The nanobody covered a patch of helix and strand on a Toprim domain-containing protein from a Thermoproteota archaeon, a surface that mixed acidic and basic side chains with a few hydrophobic ones. All structures and effects on binding described here came from prediction and are best read as plausible estimates, not measurements.

Target sequence: MTQIKDHPRHRNRISFLTKEKLEEIMDWAKALSELAAEESCTIIVEGQRDMSSLRSLGVKGNYEFVREIIQSLKEGLQDEFNGHTYVILTDFDREGKLLHLNLKTMLSSLGAKIIEWPRTRYLKLGLPPKIEEAYNFVSKRRNK

Starting nanobody, numbered sequentially along its chain: EVQLVESGGGLVQAGGSLRLSCVASGIDIGNNKMAWYRQPPGNERDWVATIKGDRTFYADSVKGRFTVSRDNAKNTLYLQMNSLEPEDTATYYCWDQDNDIWGQGTLVTVSS

Here is the predicted structure of the unmutated complex.
């Protein structure tokens, strides 16, 4: 008898996030915002675009940029770091991972507390390795 | 309405100086973390300088030549640009980081 063959189809390649995955991302942003609401807690990102992306996801808090932290370290402003809590959200490419390791090592040696779960959970959420792309990734993949 | 409005741009010869102003209205820039960015023609916005409290931070390319400051009585952020080079040619933007508000920019052209 006849067989009907499926032909390959070119489609728009955007796969929408499930409701559950979107809820996980929003819960992460809320939990991070609650952590960063403390005056002694700072989110470190590489630049303005990263901060803008995270803020658009609803991550509120005090942000500082890697360049500002490095300048303060070079200037010997060690008192700013002791007892302070940091979340390091540099990119997940090779350079961003190296920045994370170096910042974690230097800041911990000066008495800072590094909280890792925001970074560790970020990739498990399926978000892009470049932090600046996170909001656009989510907004393009919202159902409807 | 909340606005940041830059001014003071223009054409200047290499080696010259300009002072840019960013006047805020509808908000008080007070202790806000403020920055200058620039967008060279055909390129992305690049960070220039930041002021946070009494501390200032500069891109390596402008360190020693540019000075960011503010005057809270005038609700104004400044960028003093000295020893200008053709590579400083760009549209300069003021940014209030705390409110995430940008100005519309002022063009600086540095001729050889």
């Amino acid at each position: 008898m006849t067989q009907i063959k499926d032909h390959p189809r070119h489609r728009n390649r955007i796969s929408f996030l499930t409701k559950e995955k979107l809820e996980e991302i929003m819960d992460w942003a809320k939990a991070l915002s609650e952590l960063a609401a403390e005056e002694s807690c700072t989110i470190i990102v590489e630049g303005q675009r990263d901060m803008s992306s995270l803020r658009s996801l609803g991550v509120k808090g005090n942000y500082e940029f890697v360049r500002e932290i490095i300048q303060s370290l070079k200037e010997g402003l060690q008192d700013e770091f002791n007892g302070h809590t940091y979340v390091i959200l540099t990119d997940f490419d090779r350079e961003g991972k190296l920045l994370h390791l170096n910042l974690k090592t230097m800041l911990s040696s000066l008495g800072a507390k590094i909280i890792e779960w925001p970074r560790t959970r970020y990739l498990k959420l399926g978000l892009p390795p470049k932090i600046e792309e996170a909001y656009n990734f989510v907004s393009k993949r919202r159902n409807k | 309405e909340v606005q940041l409005v830059e001014s003071g741009g223009g054409l200047v010869q290499a080696g010259g100086s300009l002072r840019l102003s960013c006047v805020a209205s509808g908000i008080d820039i007070g202790n806000n973390k403020m920055a200058w960015y620039r967008q060279p023609p055909g390129n992305e916005r690049d960070w220039v300088a930041t002021i946070k409290g009494d501390r200032t931070f500069y891109a390596d390319s402008v360190k020693g030549r540019f000075t960011v400051s503010r005057d809270n009585a005038k609700n104004t952020l400044y960028l003093q640009m000295n020893s200008l080079e053709p590579e400083d040619t760009a549209t300069y933007y003021c940014w209030d980081q705390d409110n995430d508000i940008w100005g519309q920019g002022t063009l600086v052209t540095v001729s050889s």

In the starting model, the binder's Lys33, Lys52 and Arg55 formed salt bridges with the target's Glu68, Glu64 and Glu75, respectively. In CDR3, Trp95 and Gln97 lay against target Met51 and Phe65, while framework Glu44 paired with target Arg49. This design was the first incumbent.

The F57H, Q97S mutant scored far below the incumbent. Phe57 in CDR2 had rested on target Glu68 and Gln71, and Gln97 had added a backbone hydrogen bond with target Arg55 to its packing. Both replacements offered less nonpolar surface, a possible reason why the model could not place the mutant reliably.

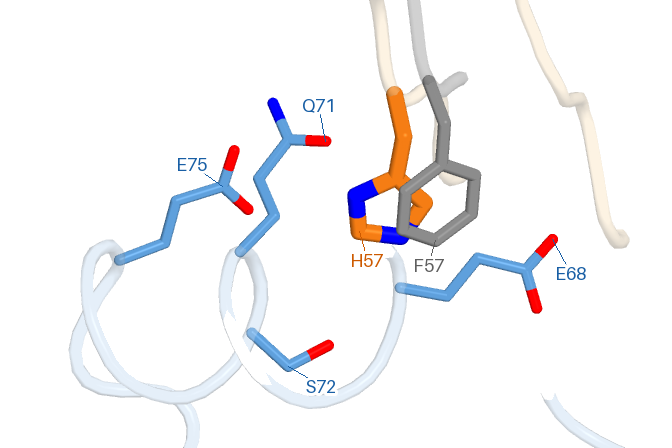
F57H near target Glu68, Gln71, Ser72 and Glu75, with the old side chain gray, the new one orange and target residues blue. Only one of the repeated predictions is pictured each time, with dashes for its possible hydrogen bonds; the description keeps to bonds found in a majority of the models.

The R55G, F57D mutant was predicted to bind much worse. The binder's Arg55 had hydrogen-bonded to target Ser72 as well as pairing with Glu75. Glycine removed that side chain, and aspartate put a negative charge where the ring had met target Glu68. Either could have explained the lack of a dependable pose.

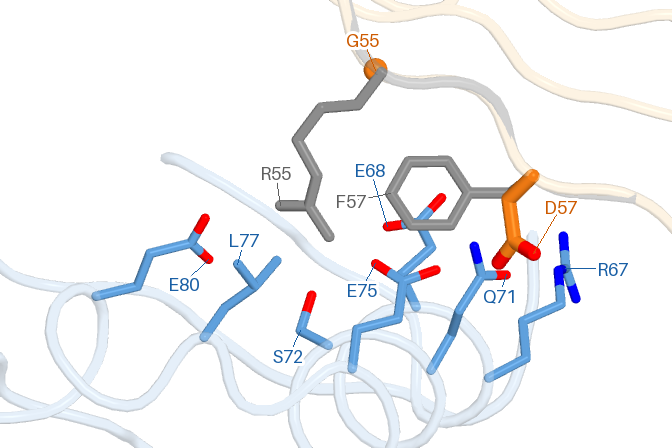
R55G and F57D, overlaid on the earlier pose, near target Glu68, Gln71, Ser72 and Glu75.

With K52N and D98W, the nanobody was a poorer predicted binder, and its placement was uncertain. Neutral asparagine could not reproduce the salt bridge from CDR2 Lys52 to target Glu64. In CDR3, Asp98 had only grazed target Arg55, so the cost of a bulky tryptophan there was unclear.

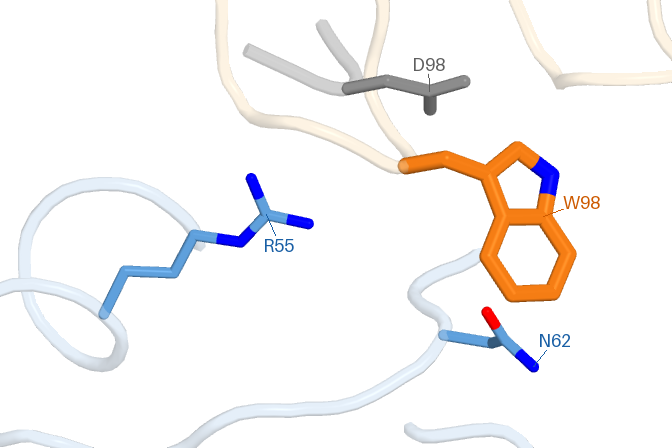
D98W beside target Arg55 and Asn62.

The T50R, Q97L mutant also scored below the incumbent. Thr50 in CDR2 had made slight contact with target Glu68, and Gln97 had sat against Met51 and Phe65. Arginine and leucine were plausible chemical matches for those neighbors, but no reliable complex emerged, and the contacts did not reveal why.

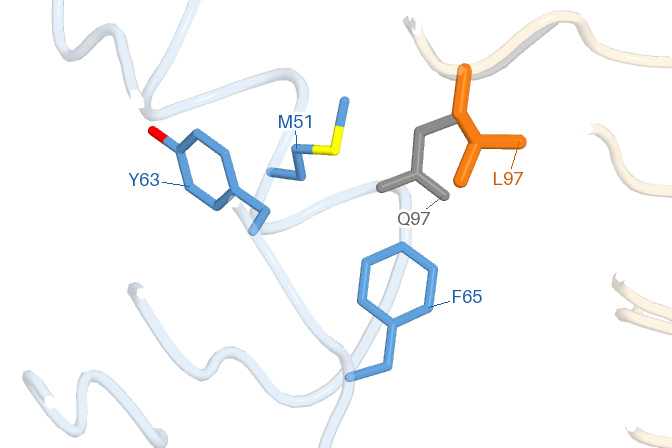
Q97L, overlaid on the earlier pose, with target Met51, Tyr63 and Phe65.

The R55K, D100Q mutant was predicted to bind better and became the incumbent. In CDR3, Asp100 had merely brushed target Arg55. Gln100 hydrogen-bonded to that arginine and to the backbone of target Tyr63, and lay along Asn62 and Tyr63. Its longer, neutral side chain can both donate and accept hydrogen bonds, which probably suited this strand. The binder's Lys55 gave up target Ser72 and Glu75 and leaned on Leu77 instead. The pose shifted, bringing framework Tyr37 to target Phe65 and Glu68 and separating Lys52 from target Glu64. Neither mutation could be credited alone.

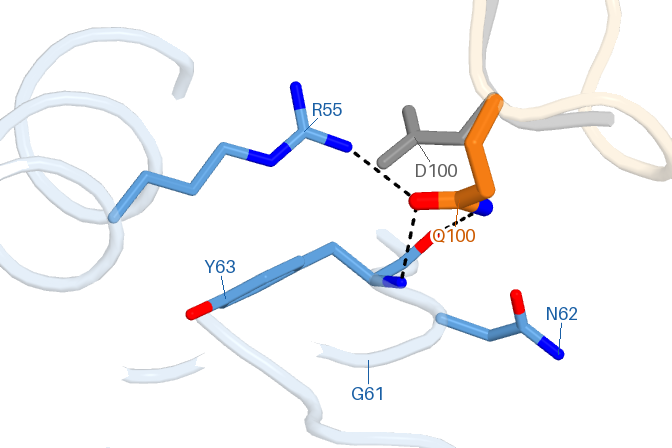
D100Q with target Arg55, Gly61, Asn62 and Tyr63, the old binder superposed on the new pose.

The Q97T mutant scored far above the incumbent and replaced it. In the shifted pose, Gln97 had touched target Glu64 and hydrogen-bonded to the Tyr63 backbone. Thr97 kept only the Glu64 contact, while Gln100 gained a backbone hydrogen bond with target Arg55 and Lys33 lost its packing against target Glu68. The short, branched threonine may have helped CDR3 settle, although these modest changes did not account for so large a gain.

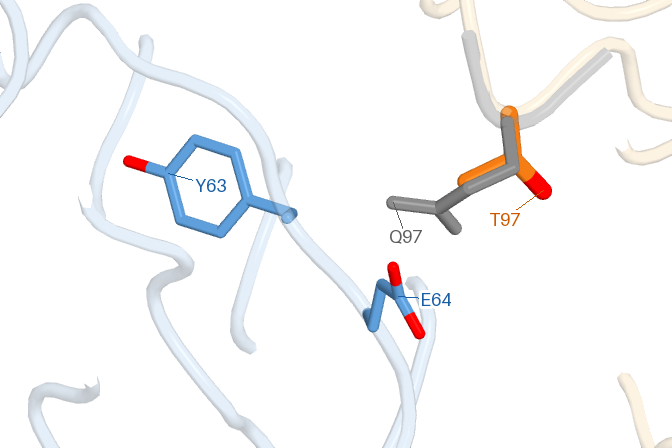
Q97T next to target Tyr63 and Glu64.

The K52R, D98G mutant was far less likely to bind, by the model. Lys52 had by then paired with target Glu80. In a different pose, Arg52 formed salt bridges with both Glu64 and Glu80 and hydrogen bonds with target His84, Tyr86 and the Glu80 backbone. Asp98 had made no steady contact, and Gly98 only skimmed target Arg55. The richer contacts did not explain the loss, but glycine may have loosened CDR3.

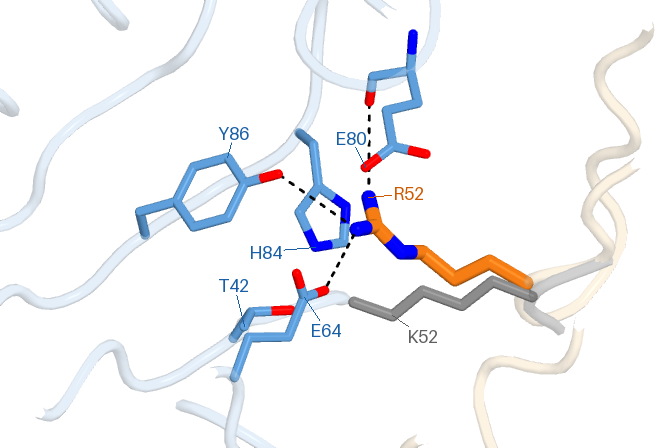
K52R with target Thr42, Glu64, Glu80, His84 and Tyr86, the old binder superposed on the new pose.

The K52R, Y58S mutant was a better predicted binder, and both mutations were carried forward. Where lysine had reached only target Glu80, Arg52 bridged Asp79 and Glu80 and also lay against the latter. A broad guanidinium group plausibly suited these adjacent loop carboxylates. Position 58 in CDR2 stayed peripheral, with tyrosine grazing target Gln71 and serine grazing Gln71 and Glu75. K52R was not tested alone, but its appearance here suggested that the preceding loss owed more to D98G.

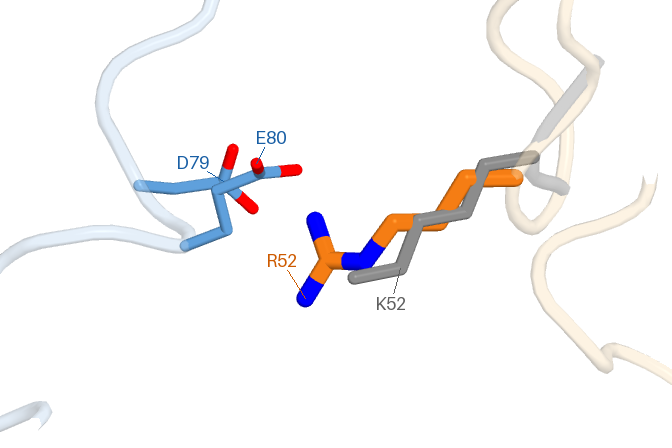
K52R facing target Asp79 and Glu80.

The K33N, Q100I mutant scored far below the new incumbent. Lys33 in CDR1 had formed salt bridges with target Glu64 and Glu80, whereas Asn33 rested on target Lys74. Ile100 left the strand and met target Ile70, Leu99 and Leu103, with a backbone hydrogen bond to Asn102. The nanobody had docked differently, and its new hydrophobic contacts apparently did not make up for the lost polar ones.

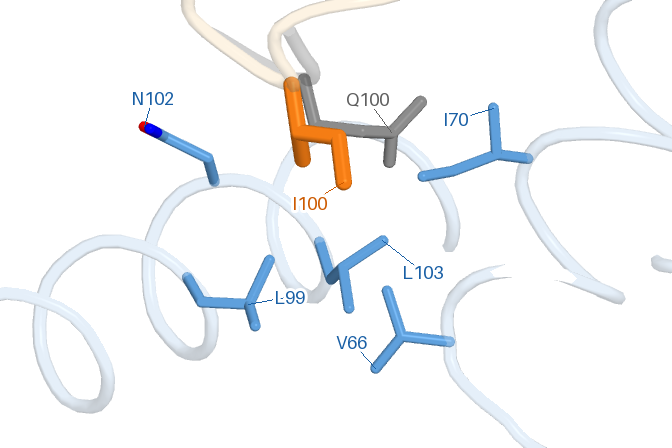
Q100I among target Val66, Ile70, Leu99, Asn102 and Leu103, the old binder superposed on the new pose.

The Q100F mutant was predicted to bind far worse, and the model found no convincing position for it. A phenyl ring could not supply the side-chain hydrogen bonds that Gln100 had offered around target Arg55 and Tyr63, and it may also have been too bulky. This single mutation showed directly that the prediction was sensitive to position 100.

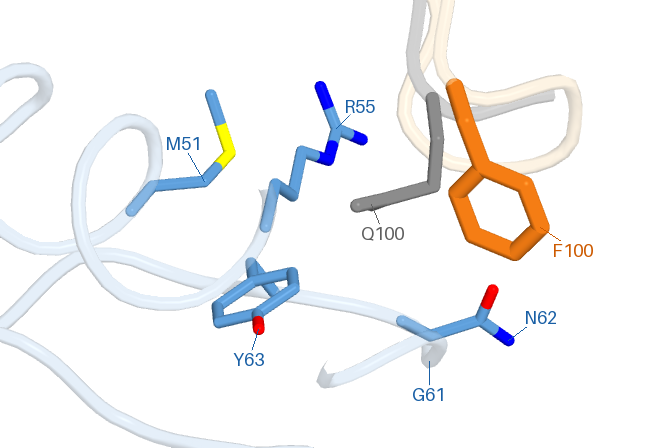
Q100F, overlaid on the earlier pose, with target Met51, Arg55, Gly61, Asn62 and Tyr63.

With T50I and R52Q, the nanobody was a much poorer predicted binder. Ile50 still touched target Glu68 but lacked the hydroxyl for the hydrogen bond that Thr50 had made. Gln52 reduced the salt bridges with target Asp79 and Glu80 to a hydrogen bond with Glu80. Tyr37 moved onto target Glu68, while Trp47 and Phe57 lost contact with it. Weaker pairing with the acidic surface was a likely cause.

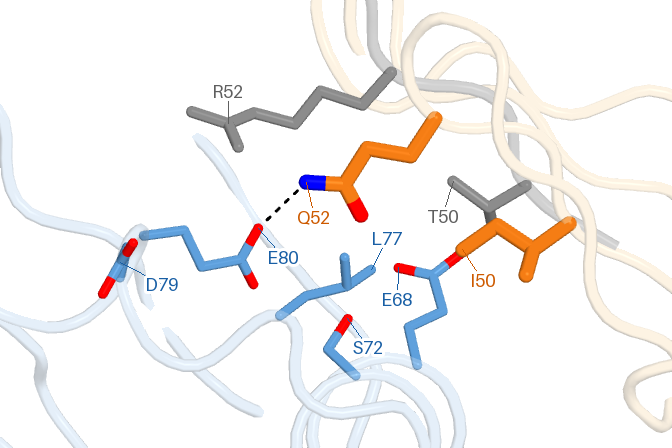
R52Q and T50I with target Glu68, Ser72, Leu77, Asp79 and Glu80.

The K33R, R52N mutant scored below the incumbent. Arg33 kept its charge but paired with target Glu68 instead of Glu64 and Glu80. Asn52, like glutamine before it, retained only a hydrogen bond to Glu80, and framework Asp60 lost its hydrogen bond to target Gln71. The target's acidic loop was left without a salt bridge from either mutated position, which may have explained the decline.

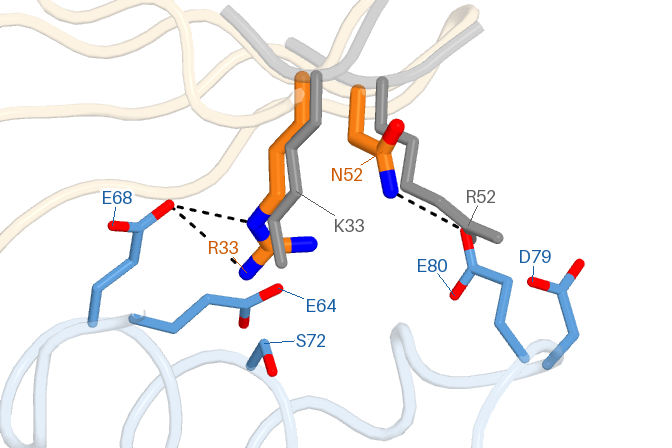
K33R and R52N with target Glu64, Glu68, Ser72, Asp79 and Glu80.

The T97Q, Q100D mutant was much less likely to bind, by the model. It restored the starting residues at both CDR3 positions, and the pose shifted to recover several starting contacts. Gln97 traded target Glu64 for Met51 and a backbone hydrogen bond with Arg55. Asp100 lost the strand and hardly reached target Arg55, despite their opposite charges. Lys33 also left target Glu80 and regained Glu68. The result suggested that Thr97 and Gln100 helped maintain the later pose.

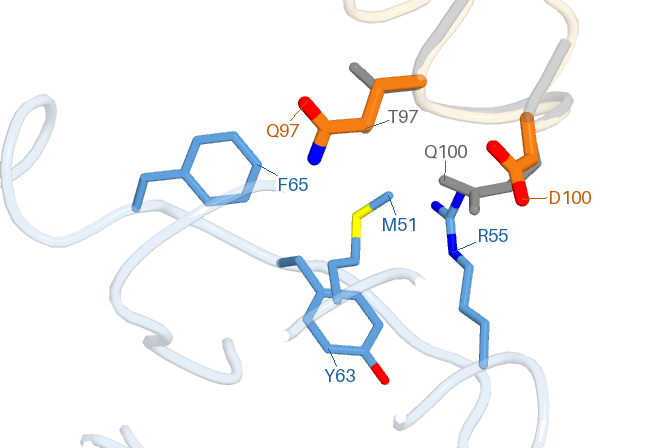
Q100D and T97Q with target Met51, Arg55, Tyr63 and Phe65, the old binder superposed on the new pose.

The W95N, Q100S mutant scored far below the incumbent and could not be docked with confidence. Asparagine removed the large ring that had covered target Met51 and Phe65. Serine was polar but probably too short to span target Arg55 and Tyr63 as glutamine had. The two losses could not be separated.

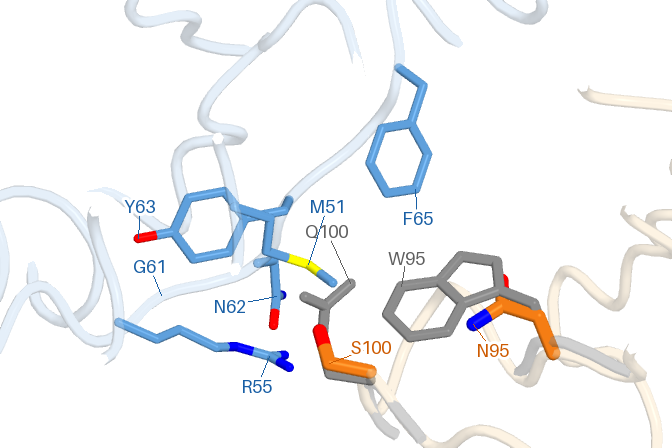
Q100S and W95N, overlaid on the earlier pose, with target Met51, Arg55, Asn62, Tyr63 and Phe65.

The A35Y mutant was predicted to bind much worse, again without a reliable pose. Ala35 in CDR1 had been in marginal contact with target Glu68. Tyrosine may have crowded the interface or the binder's own neighboring side chains, so slight contact did not necessarily mean spare room.

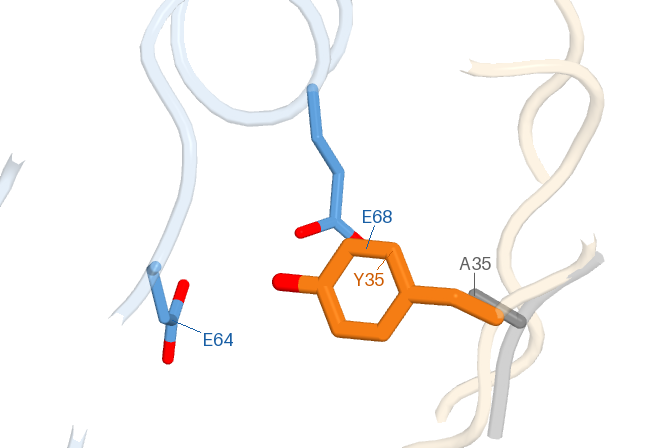
A35Y, overlaid on the earlier pose, near target Glu64 and Glu68.

The best design overall carried K52R, R55K, Y58S, Q97T and D100Q. It scored far above the starting nanobody, and its interface was modelled with confidence.

Final sequence: EVQLVESGGGLVQAGGSLRLSCVASGIDIGNNKMAWYRQPPGNERDWVATIRGDKTFSADSVKGRFTVSRDNAKNTLYLQMNSLEPEDTATYYCWDTDNQIWGQGTLVTVSS

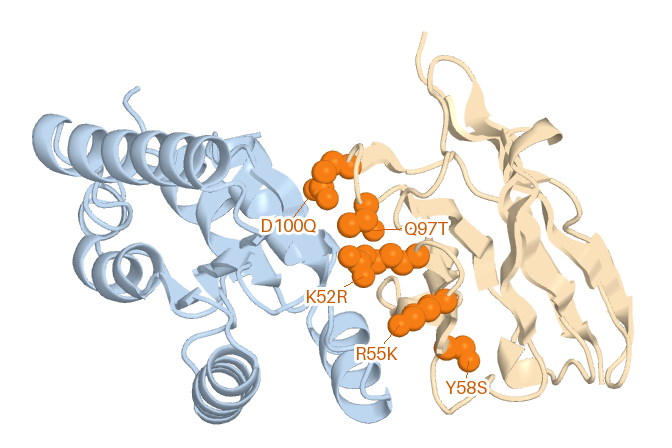
The final complex, with the target pale blue, the binder pale orange and side chains that differ from the start shown as orange spheres.

The predictions favored a binder with positive charge facing target Glu64, Asp79 and Glu80, supplied by Lys33 and Arg52, and a small hydroxyl side chain at position 50 facing target Glu68. In CDR3, they favored threonine at 97 and glutamine at 100, whose amide suited target Arg55 and the strand at Asn62 and Tyr63. Aromatic residues provided the packing, with Tyr37, Trp95 and Trp102 over the target's Met51 and Phe65 patch, and Trp47 and Phe57 along its Glu68 and Gln71 helix. Framework Glu44, Asp46, Asp60 and Lys63 complemented target Arg49, Arg67, Lys74 and Glu75, respectively, although these pairs went untested.

The clearest changes to avoid were aromatic bulk at binder positions 35 and 100 and a return to glutamine at 97. Less certainly, because the mutations came in pairs, the predictions also disfavored neutral residues at 33 or 52, isoleucine at 50, polar replacements for Phe57 or Trp95, glycine or tryptophan at 98, and shorter side chains at 100.